The surface that this nanobody covers on Holliday junction resolvase, a bacterial enzyme that cuts four-way DNA junctions, spans one face of a helix and the neighboring strands and loops. It mixes aliphatic and aromatic side chains with charged ones.

The target sequence is: MNAKRKGTRNEHRSRRLLETAGYCVTRAAGSLGAWDLIGVSATDFVLVQCKSNRAPAPAERETLAAFPCPANCKRLVHVWHDRQRWPEVREL

The starting nanobody sequence is: QVQLQESGGGLVQAGGSLRLSCAASGRTSSIAEIGWFRQAPGTEREFVAAIEWNGGRTYYADSVKGRFTISIDKAKNTVYLQMNSLKPEDTAVYYCAALTITASGNGAIYWGQGTQVTVSS

Predicted complex (target, then binder):
């Protein structure tokens, strides 16, 4: 599976997990484009970047962690490793 | 935040069947998926089966497809693994595990204590 198809598949897997957890989910774009997904629930928001096999590099992690969001919003990274059922979830 | 209690393990002859149960308690509303992993001595823990807490889609490892069935009783917050046509290579400690993904559950994995399944030839 090439890297582009793996990244798209893992993004879909993350979307499904968020939907199952009760979020309405959309792809991030425009000024939110540092993120892959936005999840909205009745009480909170999540901003999610999906990574394959590696966590974000330190500079990228710092950029994501500094991204402004309200108190009821969490910044998350889903790191998908080959052959694992569930992602490693990191809160920034 | 989520507690998991497995039951139903034991000794069974090859070709036999066994049903494992996993009772979930605590903040079960934060669970996205719940399922089963197993670990034999000297090996890495491996995925067996999972079911979405809501929506009911199921997932199986290739090694158990057609033999194992995962199901959920949401009224009892209990997940079952029906294991048929058991083989000696199914011998392992079976762990119930739940993935939570919410701001309140923050994406943690919760594990039960495990239940031994031994399949004799």
């Amino acid at each position: 599976m090439n890297a582009k198809r793996k990244g798209t598949r893992n993004e879909h897997r993350s979307r499904r997990l968020l939907e199952t957890a009760g979020y309405c989910v959309t792809r991030a774009a425009g000024s939110l484009g540092a993120w892959d997904l936005i999840g909205v629930s009745a009480t909170d928001f999540v901003l999610v970047q999906c990574k394959s096999n590696r966590a974000p590099a330190p500079a990228e992690r710092e950029t994501l962690a500094a991204f402004p969001c309200p108190a009821n919003c969490k910044r998350l990274v889903h790191v998908w490793h080959d052959r694992q059922r569930w992602p490693e979830v990191r809160e920034l | 935040q989520v507690q998991l209690q497995e039951s139903g393990g034991g000794l069974v002859q090859a070709g036999g069947s066994l049903r494992l149960s996993c009772a979930a308690s605590g903040r079960t509303s934060s669970i996205a998926e719940i399922g089963w992993f197993r670990q034999a001595p000297g090996t890495e823990r491996e995925f067996v089966a999972a079911i979405e807490w809501n929506g009911g889609r199921t997932y199986y490892a290739d090694s158990v497809k057609g033999r194992f069935t995962i199901s959920i009783d949401k009224a009892k917050n209990t997940v079952y693994l029906q294991m048929n046509s058991l083989k000696p290579e199914d011998t392992a400690v079976y762990y119930c595990a739940a993935l939570t993904i919410t701001a309140s559950g923050n994406g943690a994995i919760y594990w039960g204590q495990g239940t031994q399944v031994t399949v004799s030839s």

Residues are numbered sequentially along each chain, not by an antibody scheme. All structures here are computed models, and all binding outcomes are predictions rather than measurements. Each candidate adds one mutation to the best design so far, called the baseline.

The first candidate is E52L, in the binder's CDR2, where Glu52 forms a salt bridge with target Arg16 and rests against Thr20 on the same helix. The E52L variant's predicted grip on the target is far looser than before. The model cannot place it reliably, probably because leucine offers Arg16 no opposite charge. The starting design remains the baseline.

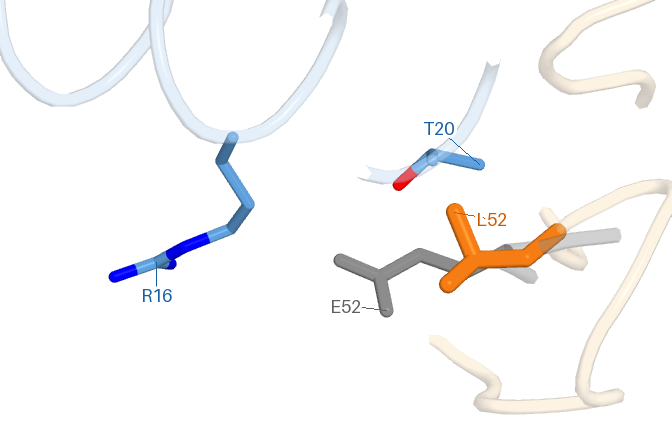
E52L is shown near target Arg16 and Thr20, with the old side chain gray, the new one orange and the target's residues blue. Here and below, any dashes link polar atoms that lie close in one sampled model; only those that persist from model to model count as bonds in the text.

E52K gives the same binder position, still paired with target Arg16, a positive charge. Carrying E52K, the binder is predicted to be severely impaired relative to the baseline. No dependable binding geometry emerges. Lysine may repel the arginine, but since neutral leucine also fares badly, the missing salt bridge is the simpler explanation. Glu52 stays.

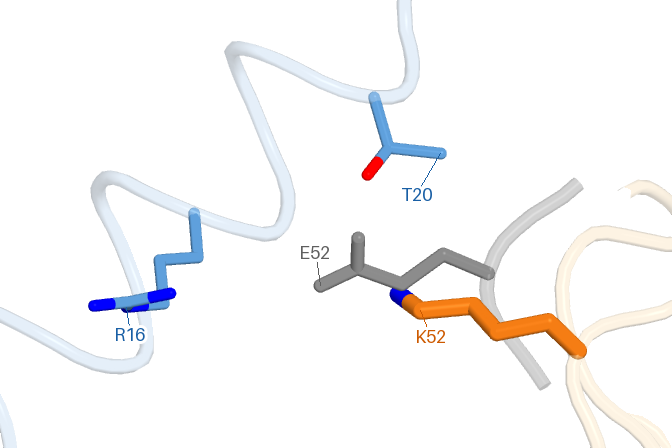
E52K is shown with target Arg16 and Thr20.

A32Q lengthens a CDR1 alanine that only grazes Leu17, Thr20 and Ala21 of the target helix. If the binder takes this mutation, it is expected to bind less strongly. Gln32 does lie against those same residues, so more contact need not mean better binding. Fitting a longer, polar side chain there may cost more than it returns, and the alanine is kept.

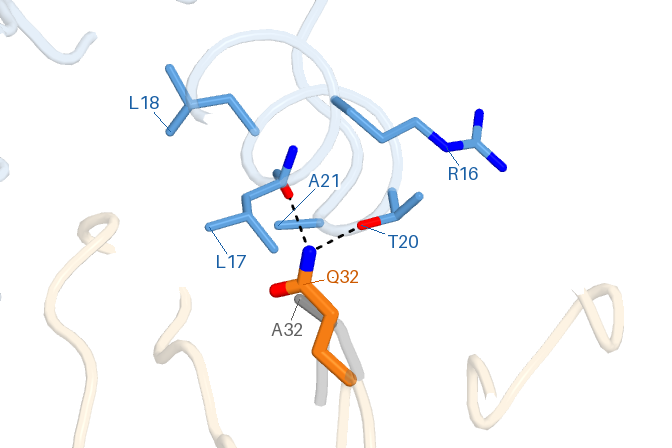
A32Q is shown beside the target helix, including Leu17, Thr20 and Ala21.

E33T alters the adjacent binder residue. Glu33 makes a salt bridge to target Arg85 and a hydrogen bond to Trp86, and it lies against both Trp86 and Leu17. With E33T in place, the modeled binder appears to underperform the baseline by a wide margin. Its position on the target becomes uncertain. Threonine is uncharged and presumably too short to reach the same partners, so Glu33 remains.

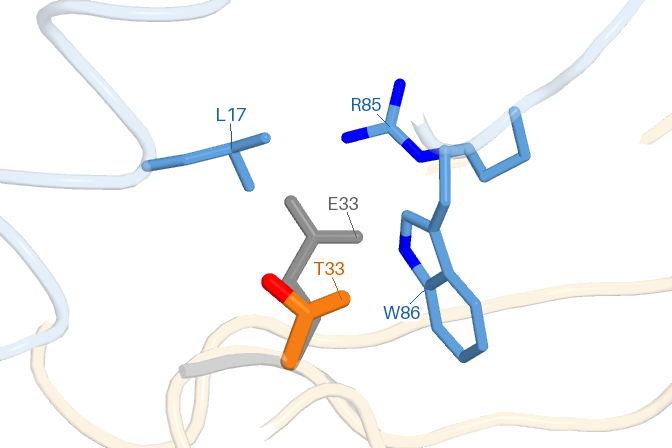
The E33T variant is laid onto the earlier design's pose, with target Leu17, Arg85 and Trp86.

Y59W exchanges one aromatic residue for another in CDR2, where Tyr59 leans on target Arg85. The variant's computed grip is tighter than before. Trp59 meets the same arginine, and binder Ala32 now settles against target Leu17. The broader indole ring plausibly covers more of the arginine, whose flat, charged end suits an aromatic face. Y59W joins the baseline.

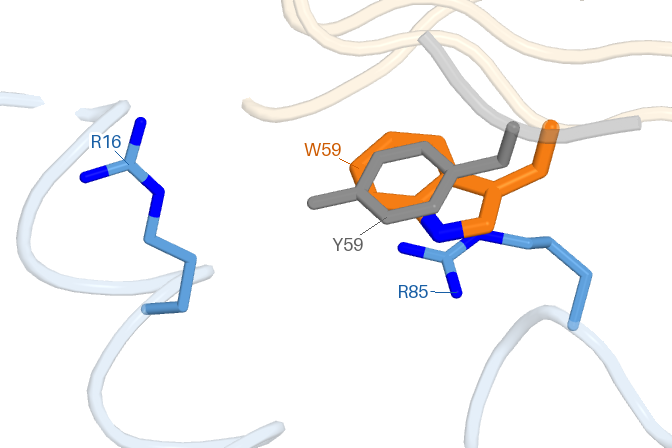
Y59W is shown with target Arg16 and Arg85.

L99N puts an amide in CDR3, where Leu99 touches both Leu17 in the target's helix and Trp86 in its loop. Carrying L99N, the binder is greatly impaired in predicted binding. The model finds no convincing complex. Asparagine is close to leucine in size but polar, which suggests that these two target residues need a nonpolar partner. The mutation is dropped.

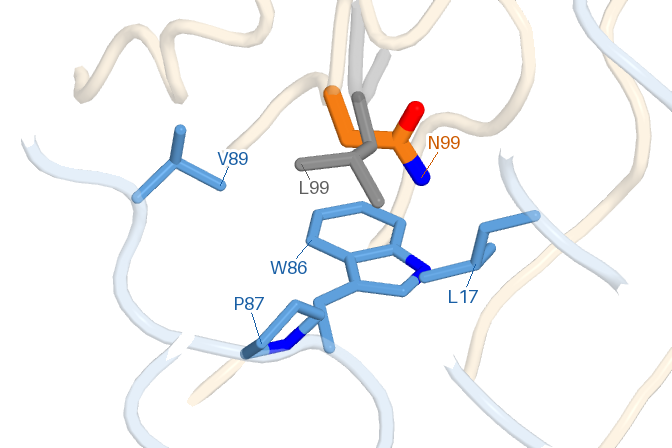
L99N is shown among target Leu17, Trp86, Pro87 and Val89.

L99R replaces that leucine, next to target Leu17 and Trp86, with a long, charged side chain. If mutated this way, the binder is expected to bind much less strongly. Again its placement is unresolved. Although arginine can stack on tryptophan, both substitutions point to a preference for compact hydrocarbon here, and Leu99 is retained.

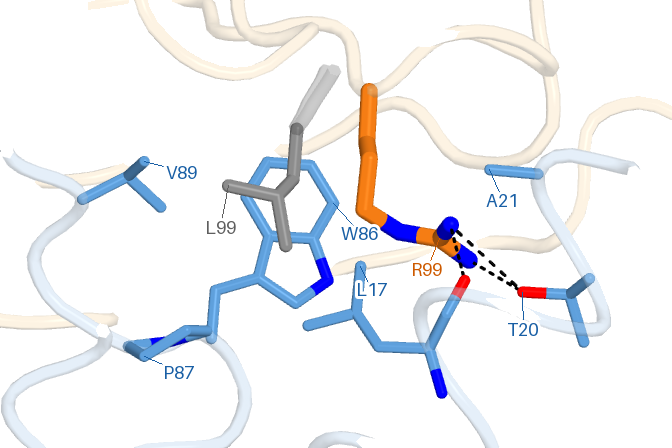
L99R is shown with target residues including Leu17, Trp86 and Pro87.

I101F introduces a ring farther along CDR3, where Ile101 now contacts target Leu18, Ala21 and Tyr23. With I101F in place, the binder appears in the prediction to fall far short of the baseline. There is no trustworthy pose to inspect. Phenylalanine is still hydrophobic, so its bulk or shape is the likely difficulty. The baseline is unchanged.

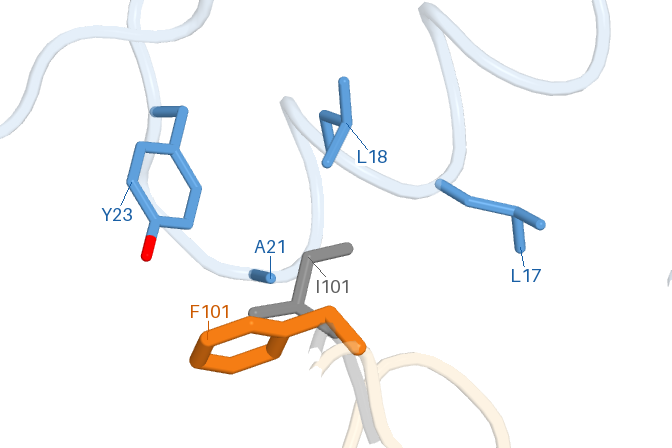
I101F is shown with target Leu17, Leu18, Ala21 and Tyr23.

I109F makes the same exchange at CDR3 residue Ile109, which sits against target Trp86. The variant's modeled hold on the target is much looser, and no well-defined complex results. Binder Glu33, Phe37, Ala97 and Leu99 already surround that tryptophan, perhaps leaving no room for another ring. Ile109 stays.

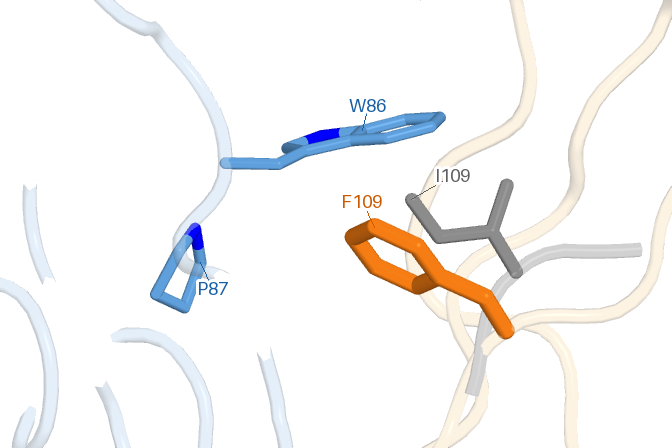
I109F is shown beside target Trp86 and Pro87.

S30R changes a CDR1 serine that has no consistent contact with the target. Carrying S30R, the binder is predicted to improve on the baseline. Arg30 forms a salt bridge with target Asp44, lies against Tyr23, and makes hydrogen bonds to Tyr23, Ser41 and the backbone of Ala21. The backbone of binder Ala32 also gains a hydrogen bond to target Thr20. Arginine's length apparently brings its charge and hydrogen-bond donors to partners that serine cannot reach. S30R is carried forward with Y59W.

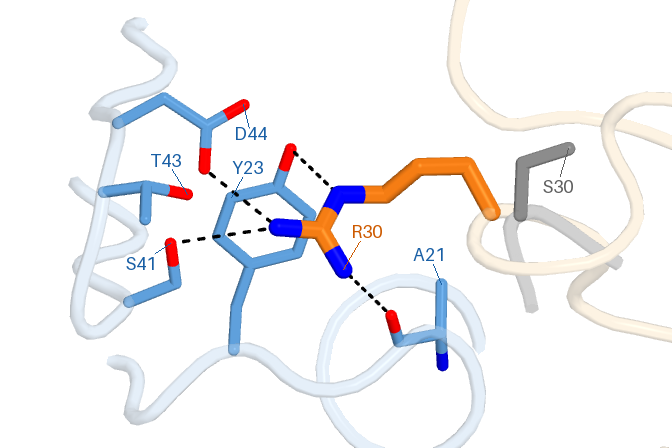
S30R is shown with target Ala21, Tyr23, Ser41, Thr43 and Asp44.

A103M extends a CDR3 alanine that just brushes Val89 and Glu91 on a target strand. If the binder receives A103M, it is predicted to bind less strongly. Met103 stretches along target Val89, Arg90 and Glu91, but these added contacts do not explain the decline. The mutation is set aside.

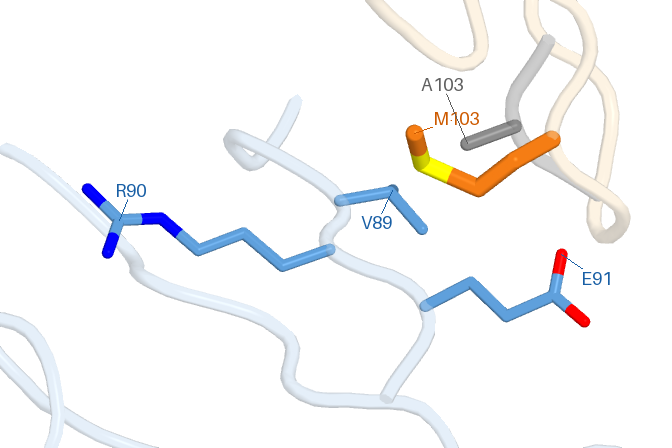
A103M is shown with target Val89, Arg90 and Glu91.

E33I places a hydrophobic residue at binder Glu33, the partner of target Leu17, Arg85 and Trp86. With E33I in place, the computed binder appears to trail the baseline badly. As with threonine, the model settles on no clear arrangement. Isoleucine could supply nonpolar contact, so the salt bridge and hydrogen bond are probably what both variants miss. The glutamate is kept.

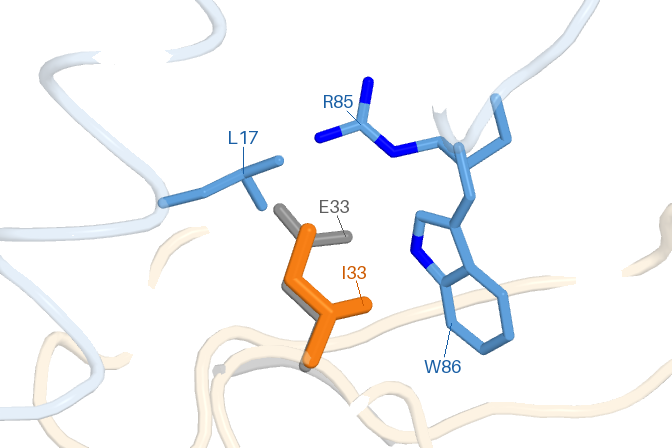
The E33I variant is laid onto the earlier design's pose, with target Leu17, Arg85 and Trp86.

I101L moves a branch in the side chain of binder Ile101, which in this baseline touches target Leu17, Leu18, Ala21 and Tyr23. The variant's predicted grip is far looser than before. Leu101 keeps the helix contacts but leaves Tyr23, and the hydrogen bond from binder Ala32 to target Thr20 disappears. These modest changes hardly account for so large a drop, though the site may be sensitive to side-chain shape. The baseline stands.

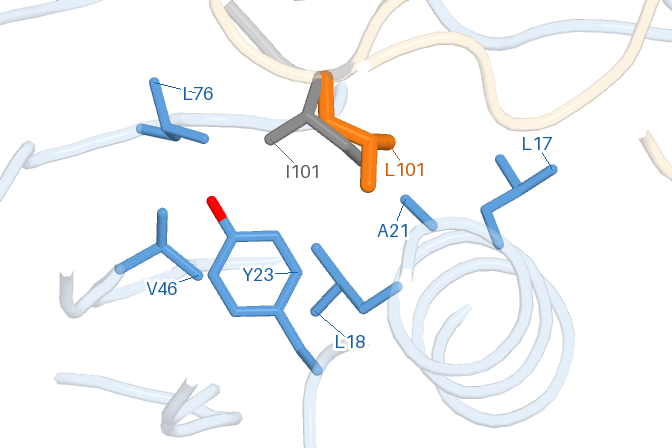
I101L is shown with target Leu17, Leu18, Ala21, Tyr23, Val46 and Leu76.

I109S substitutes a small, polar residue for the binder isoleucine beside target Trp86. Carrying I109S, the binder is impaired in modeled binding. Ser109 makes no lasting contact. Binder Thr102 takes over from Ile101 against target Tyr23, and binder Ala32 loses its hydrogen bond to Thr20. Reduced cover for Trp86 is a likely cause, and together with I109F this suggests that a medium-sized nonpolar residue fits best. Ile109 is retained.

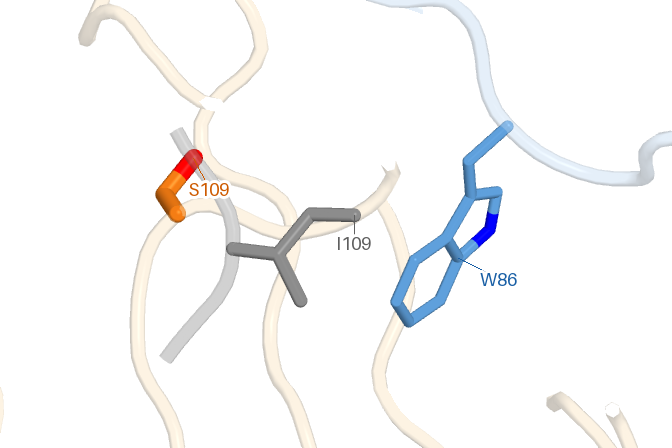
I109S is shown next to target Trp86.

I101P brings proline into CDR3 in place of the isoleucine that contacts target Leu17, Leu18, Ala21 and Tyr23. If the binder is mutated in this way, it is expected to bind more strongly. Pro101 keeps the helix contacts and adds a backbone hydrogen bond to target His78. Binder Leu99 now touches target Pro87, while binder Thr102 meets Tyr23 and trades its packing against target Lys74 for a backbone hydrogen bond.

As in I101L, position 101 leaves Tyr23 and binder Ala32 loses its bond to Thr20, so those losses alone cannot decide the outcome. Proline's compact ring restricts the backbone and may hold the loop in a shape that suits the target's strands. I101P enters the baseline.

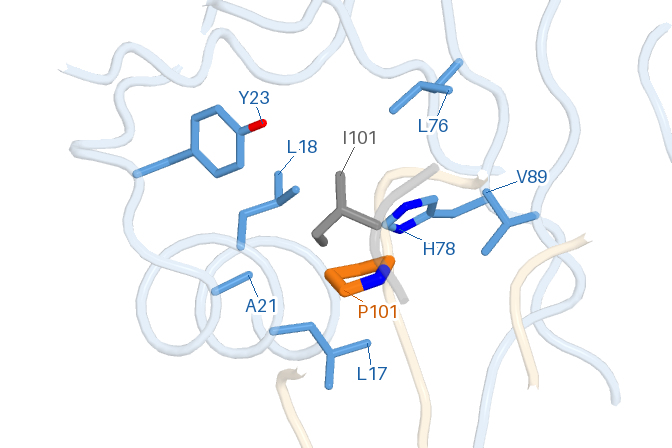
I101P is shown with target residues including Leu17, Leu18, Ala21 and His78.

A32H sets a ring at binder Ala32, which now rests on target Leu17 and Thr20. With A32H in place, the binder is predicted to underperform the baseline greatly. It has no reliable placement on the target. As with glutamine, the likely problem is a large, polar side chain too close to the helix, and Ala32 stays.

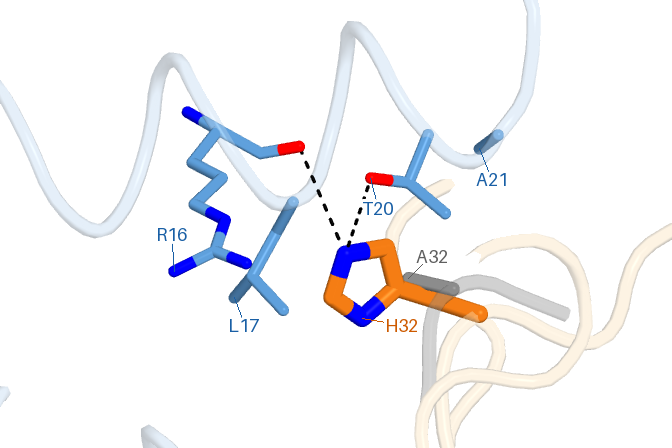
A32H is shown with target Arg16, Leu17, Thr20 and Ala21.

The best design overall carries S30R, Y59W and I101P. It is predicted to bind far better than the starting nanobody, and its interface is modeled with confidence.

Its sequence is: QVQLQESGGGLVQAGGSLRLSCAASGRTSRIAEIGWFRQAPGTEREFVAAIEWNGGRTWYADSVKGRFTISIDKAKNTVYLQMNSLKPEDTAVYYCAALTPTASGNGAIYWGQGTQVTVSS

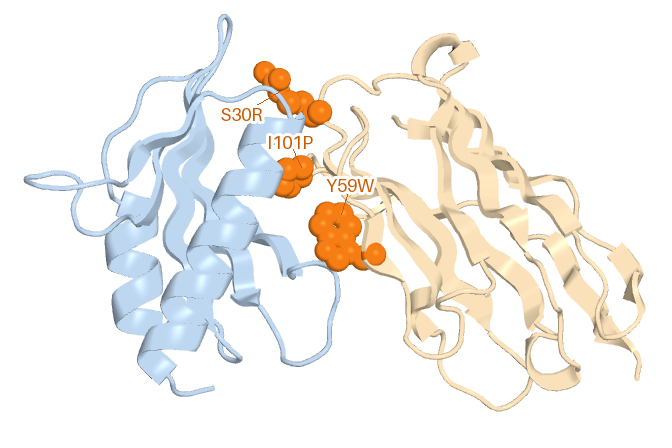
The whole final complex is shown with the target pale blue, the binder pale orange and the side chains changed by S30R, Y59W and I101P as orange spheres.

Against this target, the predictions favor a closely fitted nonpolar center flanked by complementary charges. Binder Leu99 and Ile109 supply medium-sized aliphatic side chains around target Trp86, while proline at 101 touches the helix and accompanies backbone hydrogen bonds from CDR3 to target Lys74 and His78. Glutamates at binder positions 33 and 52 pair with target Arg85 and Arg16, respectively. A broad aromatic ring at 59 also covers Arg85, and arginine at 30 reaches target Asp44 and its polar neighbors.

The predictions disfavor removing either glutamate, putting polar residues at binder positions 99 or 109, and enlarging the alanines at 32 and 103. They also disfavor phenylalanine at 101 or 109 and even leucine at 101, which suggests that a hydrophobic side chain helps on this surface only when its shape fits.